Researcher: The target is the GAF domain of human cGMP-specific 3',5'-cyclic phosphodiesterase: DVTALCHKIFLHIHGLISADRYSLFLVCEDSSNDKFLISRLFDVAEGSTLEEVSNNCIRLEWNKGIVGHVAALGEPLNIKDAYEDPRFNAEVDQITGYKTQSILCMPIKNHREEVVGVAQAINKKSGNGGTFTEKDEKDFAAYLAFCGIVL

The starting nanobody, numbered sequentially like the target, is: EVQLVESGGGLVQPGGSLRLSCAASGFTFSSYAMSWVRQAPGKGLEWIGVIFDNGYTDYNPSLKSLVTISRDNSKNTLYLQMNSLRAEDTATYYCAREKPLSGFYLIGNFDIWGQGTTVTVSS

In silico complex, binder last:
Amino acid sequence: DVTALCHKIFLHIHGLISADRYSLFLVCEDSSNDKFLISRLFDVAEGSTLEEVSNNCIRLEWNKGIVGHVAALGEPLNIKDAYEDPRFNAEVDQITGYKTQSILCMPIKNHREEVVGVAQAINKKSGNGGTFTEKDEKDFAAYLAFCGIVL
Amino acid sequence: EVQLVESGGGLVQPGGSLRLSCAASGFTFSSYAMSWVRQAPGKGLEWIGVIFDNGYTDYNPSLKSLVTISRDNSKNTLYLQMNSLRAEDTATYYCAREKPLSGFYLIGNFDIWGQGTTVTVSS
Repeated sequence: DVTALCHKIFLHIHGLISADRYSLFLVCEDSSNDKFLISRLFDVAEGSTLEEVSNNCIRLEWNKGIVGHVAALGEPLNIKDAYEDPRFNAEVDQITGYKTQSILCMPIKNHREEVVGVAQAINKKSGNGGTFTEKDEKDFAAYLAFCGIVL
Repeated sequence: EVQLVESGGGLVQPGGSLRLSCAASGFTFSSYAMSWVRQAPGKGLEWIGVIFDNGYTDYNPSLKSLVTISRDNSKNTLYLQMNSLRAEDTATYYCAREKPLSGFYLIGNFDIWGQGTTVTVSS
């Protein structure tokens, strides 16, 4: 089950990167072979149940917002203050009532180096002024490389 | 004067099938993601599924095997095909328009609802 697999991925990422929220998106194609993203985890926090995760659904356009840009470029982004980044879409925060500050967002690539998903960690909990470190980047990248093999 | 009008409800026998329609007017139907939602008597709202403007569908996992959502953009009409109906599928069924945000949809964020059509599954 893809949802259950994604929840297991969240639990492992939570242990590696100390952040307030985590999201996981998968790459999909429409009938015209145009790419877009569908969430399997959206802004989940420590202690989230599988039922809570399975009720969230977001569709993102390719190359839009932080997640869409990471998907299209295939390169990670480590953003210190989301509201100062022109790619950030604040509308989600407005609807959810959550304020995004720091973002670590990385592509998930398969063995052929194709982007198959995007994972993001939001709001570093402590240390380094509330921003993600180079160690966070390395830990996240290593685990997401493994995720690309199993997705 | 944006409107969504559901039709096709009624009485159906257990095990039967039914196709609901939702006629849209007052907006560019082909540009919006659309959802079906139902409410059984005395219960809360239950999201059934969504069909995006690009035709991609996603469903409530508990209902996925029972329903199919489709759209005909030339007729500005959204459809819900229901099969193998059971007594617990008795509900008022609504179509709803997903509010588009800049470059994304947050599913369940509806800006327009229909009035609903009632389906009763009974012997």

Modeller: All structures and binding effects discussed here are computed predictions, not measurements.

Researcher: Which is predicted to bind more tightly, the starting nanobody or the CDR3 variant L106I+I107V?

Modeller: The variant, by far, and it becomes the template for further substitutions. Binder I106 keeps leucine's contacts with target I58 and I95 but loses target F42. V107 still packs against target C57 and hydrogen-bonds to it backbone to backbone, and binder F52 now reaches C57 too. Compact, beta-branched side chains may suit this surface, but neither substitution can be credited alone.

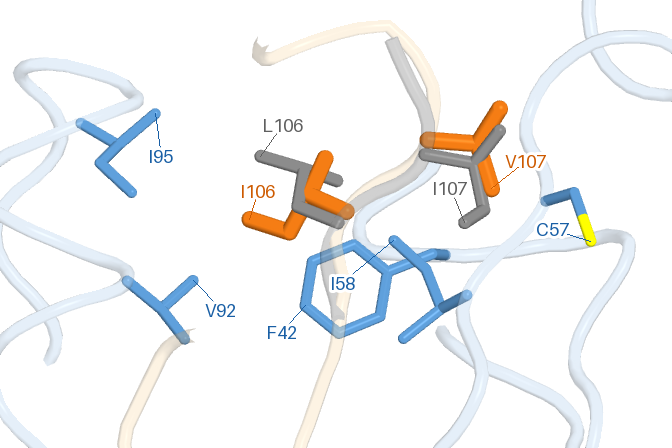
L106I+I107V with target F42, C57, I58, V92 and I95, showing old side chains in gray, new ones in orange and target residues in blue. The close-ups each come from a single predicted structure, whose polar contacts are dashed; the description keeps to bonds found in a majority of the models.

Researcher: After N54W in CDR2, does the nanobody bind more or less avidly?

Modeller: Much less avidly, according to the prediction. The small, polar asparagine rests against target D30 and F36, whereas tryptophan leaves no reliable binding pose. Its ring may be too bulky for that spot.

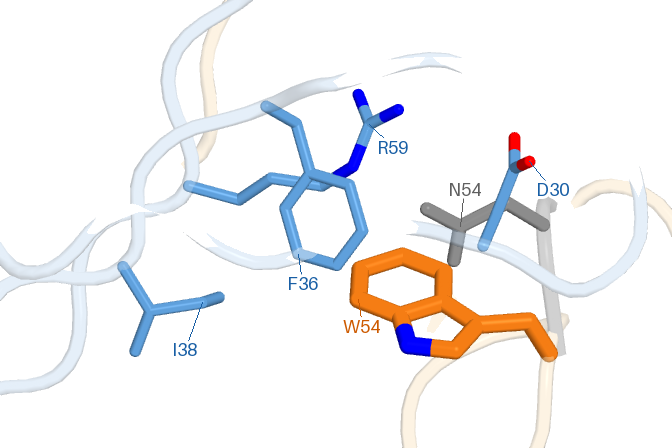
N54W with target D30, F36, I38 and R59.

Researcher: Does A33F+V107I help or hurt?

Modeller: It hurts predicted binding badly. Binder A33, in CDR1, has no steady target contact, and V107 pairs with target C57; the variant cannot be placed with confidence. The starting nanobody docked with I107, so I suspect phenylalanine crowds the binding loops, though its effect is not isolated.

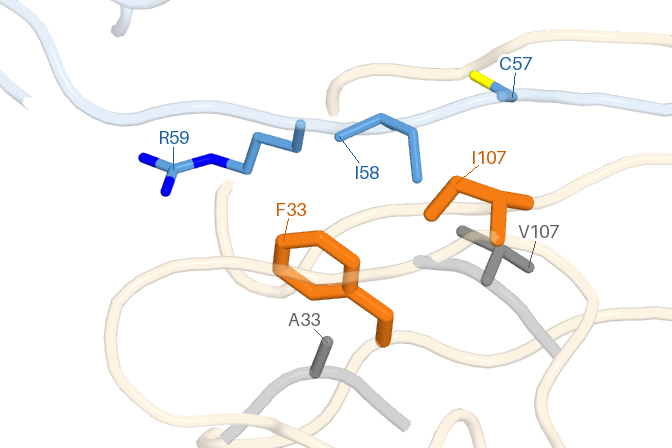
A33F+V107I with target C57, I58 and R59.

Researcher: Is Y56F in CDR2 expected to increase affinity?

Modeller: No, little change is expected, and the template keeps tyrosine. Phenylalanine preserves the packing against target F36 and I38 and adds target C28. New contacts also appear along CDR3, without evident benefit. The ring seems to matter more than its hydroxyl.

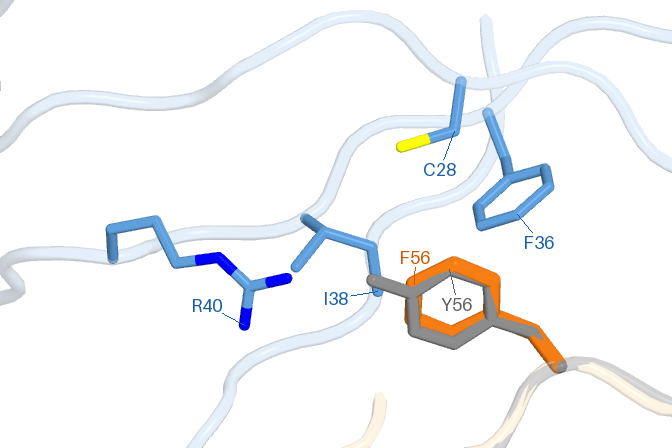
Y56F with target C28, F36, I38 and R40.

Researcher: Is V107Y predicted to strengthen or weaken binding?

Modeller: To weaken it greatly. Valine lies against target C57 with their backbones hydrogen-bonded, and no convincing complex emerges with tyrosine. A large ring plausibly prevents that close fit.

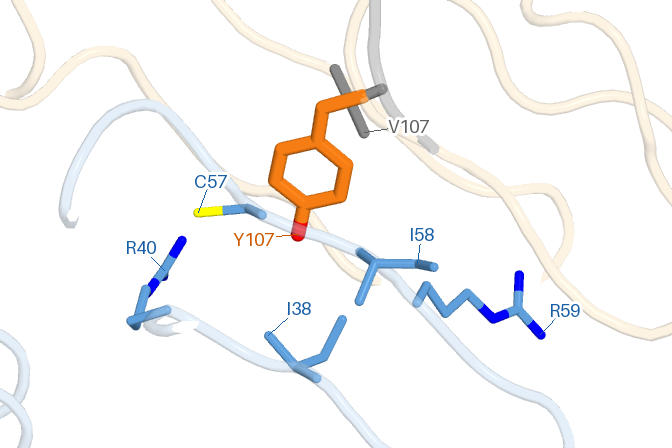
V107Y with target I38, R40, C57, I58 and R59.

Researcher: Compare D53W+N54D with the template: which binds more tightly?

Modeller: The template, in the prediction. Binder D53 forms a salt bridge with target R59, which tryptophan only grazes. The new D54 takes over that bridge but sits near the like charge of target D30. Binder F52 also loses target C57, and Y105 stops packing against target R59. Repulsion and lost packing may outweigh new contacts with target R40 and S54, but the substitutions cannot be judged separately.

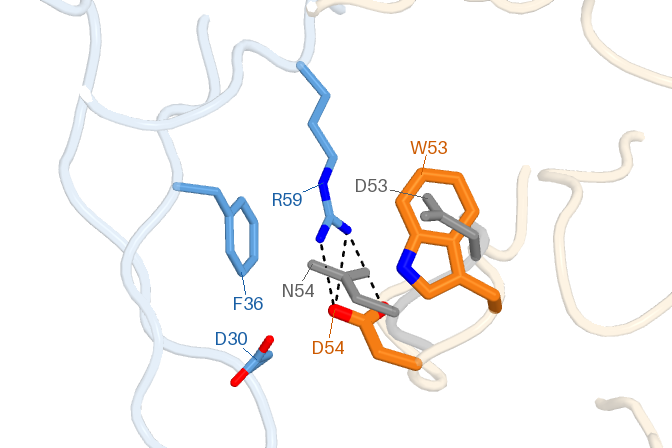
D53W+N54D with target D30, F36 and R59.

Researcher: With N54L, is binding more or less avid?

Modeller: Far less avid, as modelled. Asparagine's contacts with target D30 and F36 give way to an uncertain pose. Leucine is much smaller than tryptophan, so bulk alone is an unlikely explanation; a hydrophobic group may be a poor neighbor for the target's charged D30.

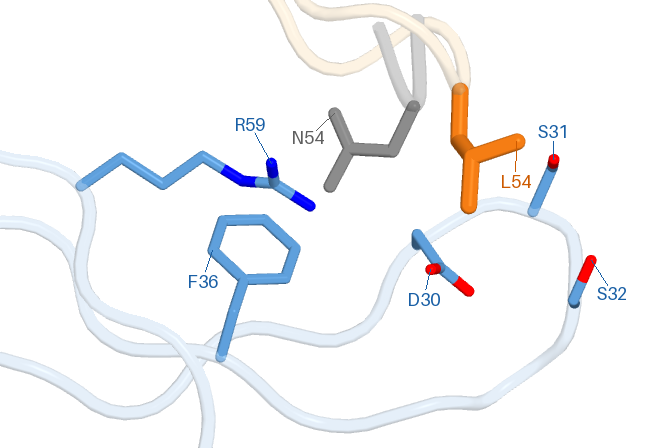
N54L with target D30, S31, S32, F36 and R59.

Researcher: Does Y56I+G103N help or hurt?

Modeller: It hurts, with a large predicted loss. In the template, Y56 covers target F36 and I38, while G103 in CDR3 bonds to the backbone of target E61. The variant has no dependable pose. Losing either the flat ring or glycine's backbone freedom could be responsible.

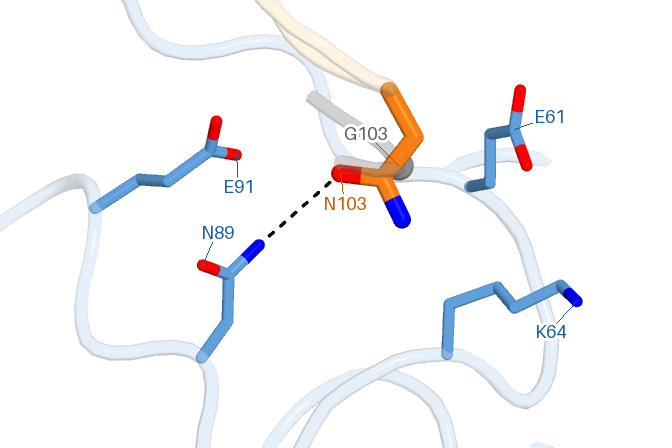
G103N with target E61, K64, N89 and E91.

Researcher: Should we expect N54Y+S102N to raise affinity?

Modeller: No, a steep decrease is expected. Binder N54 touches target D30 and F36, and S102 makes backbone-mediated hydrogen bonds with target N89 and E91. Their replacements cannot be located reliably at the interface. That fits the earlier trouble at position 54, although S102N may contribute.

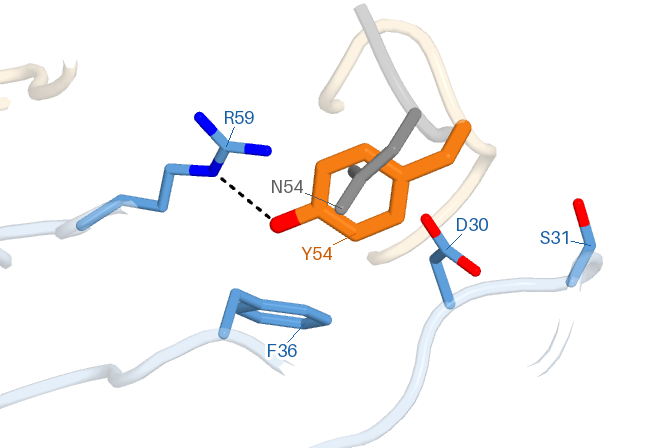
N54Y with target D30, S31, F36 and R59.

Researcher: Is L101G in CDR3 predicted to strengthen or weaken binding?

Modeller: To strengthen it, so this becomes the template. Leucine lay against target E91 and I95, while glycine only brushes E91. Binder F104 now reaches target I95 and gives up target L60 and N89. Removing the side chain may let the loop and its phenylalanine settle more comfortably against the target helix.

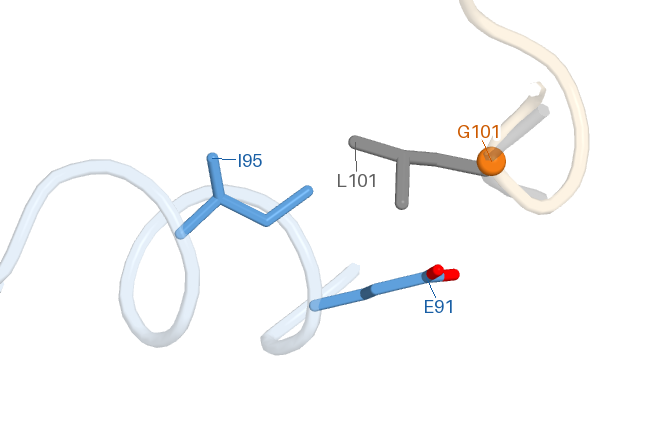
L101G with target E91 and I95.

Researcher: Which binds more tightly, this new template or its Y56F variant?

Modeller: Neither; the predictions look equivalent, and tyrosine stays. Both rings contact target C28, F36 and I38. Phenylalanine gives up a hydrogen bond to target R40, and binder N54 loses target F36, apparently at little cost. Again the hydroxyl looks dispensable.

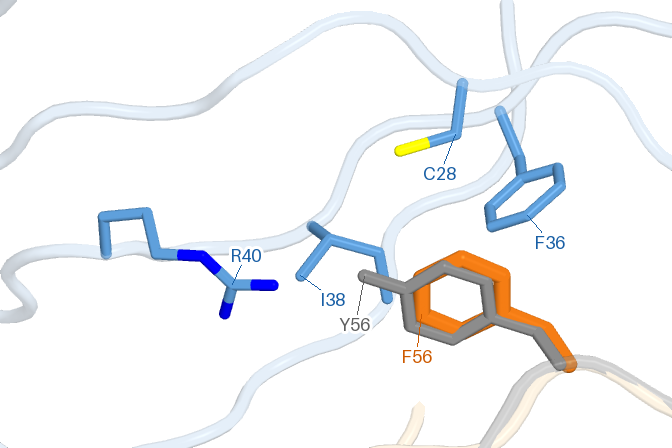
Y56F beside target C28, F36, I38 and R40.

Researcher: After D53Q+I106F, does the nanobody bind more or less avidly?

Modeller: Much less avidly, the prediction suggests. Glutamine removes the charge that pairs with target R59, and phenylalanine enlarges a side chain fitted against target I58 and I95. Either could do harm, and the resulting pose is too uncertain to interpret.

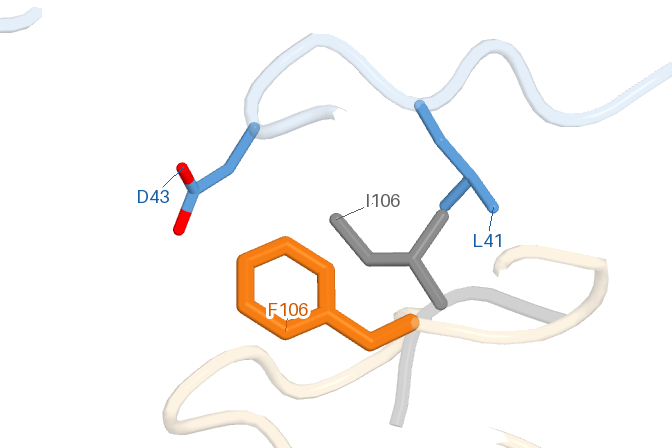
I106F with target L41 and D43, the old binder overlaid on the new pose.

Researcher: Does V107H help or hurt?

Modeller: It hurts computed binding severely. Yet histidine retains valine's packing and backbone bond with target C57 and adds a hydrogen bond to the backbone of target N55, with further contacts appearing elsewhere. The contacts do not explain the loss, though together with V107Y it suggests that rings fit poorly here.

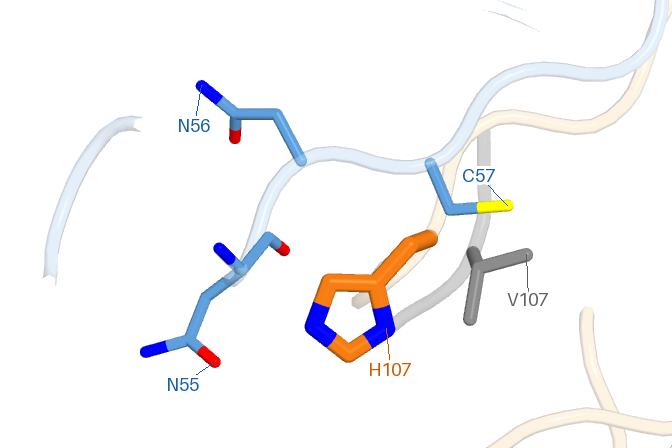
V107H with target N55, N56 and C57.

Researcher: Is F110Y in CDR3 expected to increase affinity?

Modeller: Yes, an increase is expected, and Y110 joins the template. Neither residue touches the target consistently, so contacts offer no explanation. The added hydroxyl might support the loop's shape, but that is conjecture.

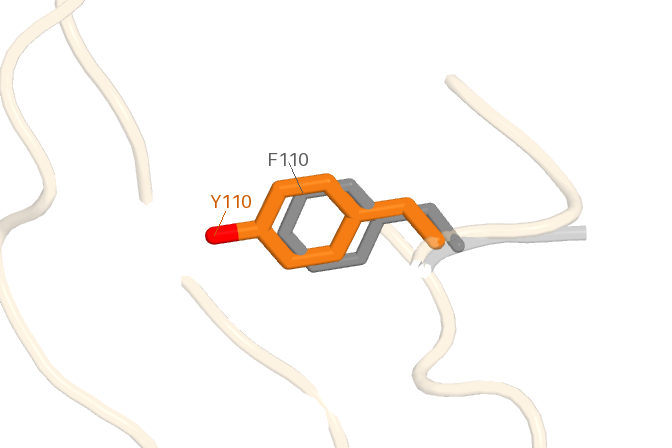
F110Y, with no target residue near enough to draw.

Researcher: Is D58Y+I106W predicted to strengthen or weaken binding?

Modeller: To weaken it sharply. Binder D58, in CDR2, forms a salt bridge with target R40 and touches target C57, while I106 meets target I58 and I95. No trustworthy pose remains with the two aromatics. Lost charge, excess bulk or both could explain it.

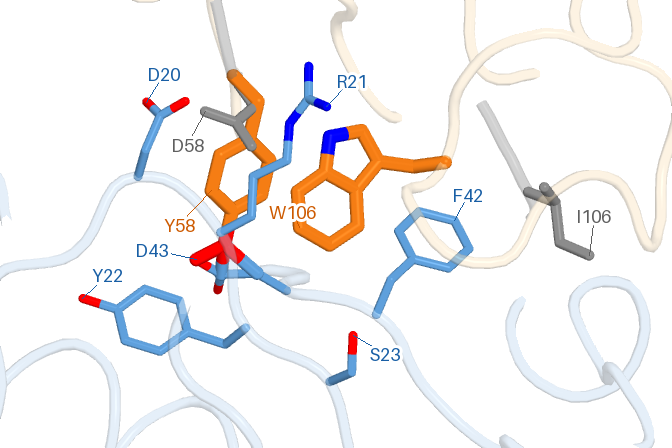
D58Y+I106W with target D20, R21, Y22, S23, F42 and D43, the old binder overlaid on the new pose.

Researcher: Between Y105E in CDR3 and the template, which is the tighter binder?

Modeller: The template, by a wide predicted margin. Glutamate keeps the backbone hydrogen bond with target R59 but trades tyrosine's packing against it for a salt bridge. That arginine already pairs with binder D53, so another acid may add too little to repay the loss of the ring.

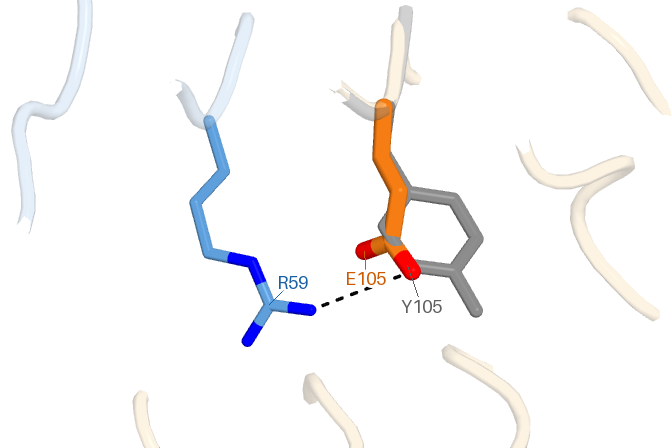
Y105E with target R59.

Researcher: Which design comes out best overall?

Modeller: The one carrying L101G+L106I+I107V+F110Y, which has a confidently modelled interface and is predicted to bind far better than the starting nanobody: EVQLVESGGGLVQPGGSLRLSCAASGFTFSSYAMSWVRQAPGKGLEWIGVIFDNGYTDYNPSLKSLVTISRDNSKNTLYLQMNSLRAEDTATYYCAREKPGSGFYIVGNYDIWGQGTTVTVSS

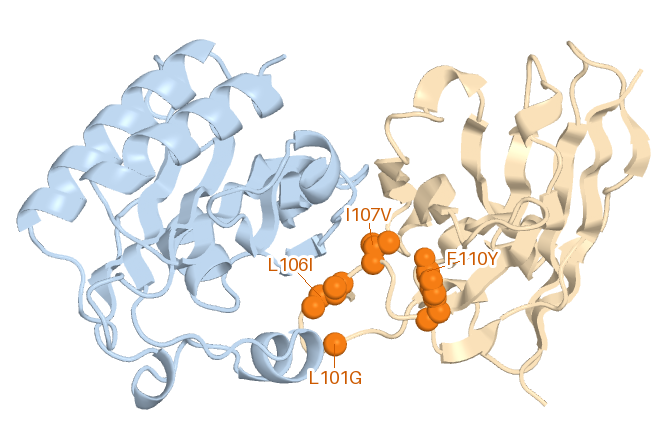
The final complex, with the target in pale blue, the binder in pale orange and side chains that differ from the start as orange spheres.

Researcher: What does this target want from a binder?

Modeller: The predictions favor a CDR3 whose backbone pairs with the target's, through binder G103, Y105 and V107 against target E61, R59 and C57. They prefer tyrosine over glutamate at binder position 105, and compact aliphatic side chains at 106 and 107. Binder F104 covers target E91, V92 and I95, with S102 hydrogen-bonding nearby. Glycine at 101 and tyrosine at 110 are favored despite little or no direct contact.

In CDR2, the favored design keeps D53 and D58 opposite target R59 and R40, and aromatic rings at 52 and 56 around target I38, with tyrosine or phenylalanine serving equally at 56. Small, neutral, polar N54 sits beside target D30.

The predictions argue against hydrophobic or bulky residues at binder position 54 and rings at 107. Aromatics at 106 and removal of either aspartate also look unfavorable, though that evidence comes only from paired substitutions.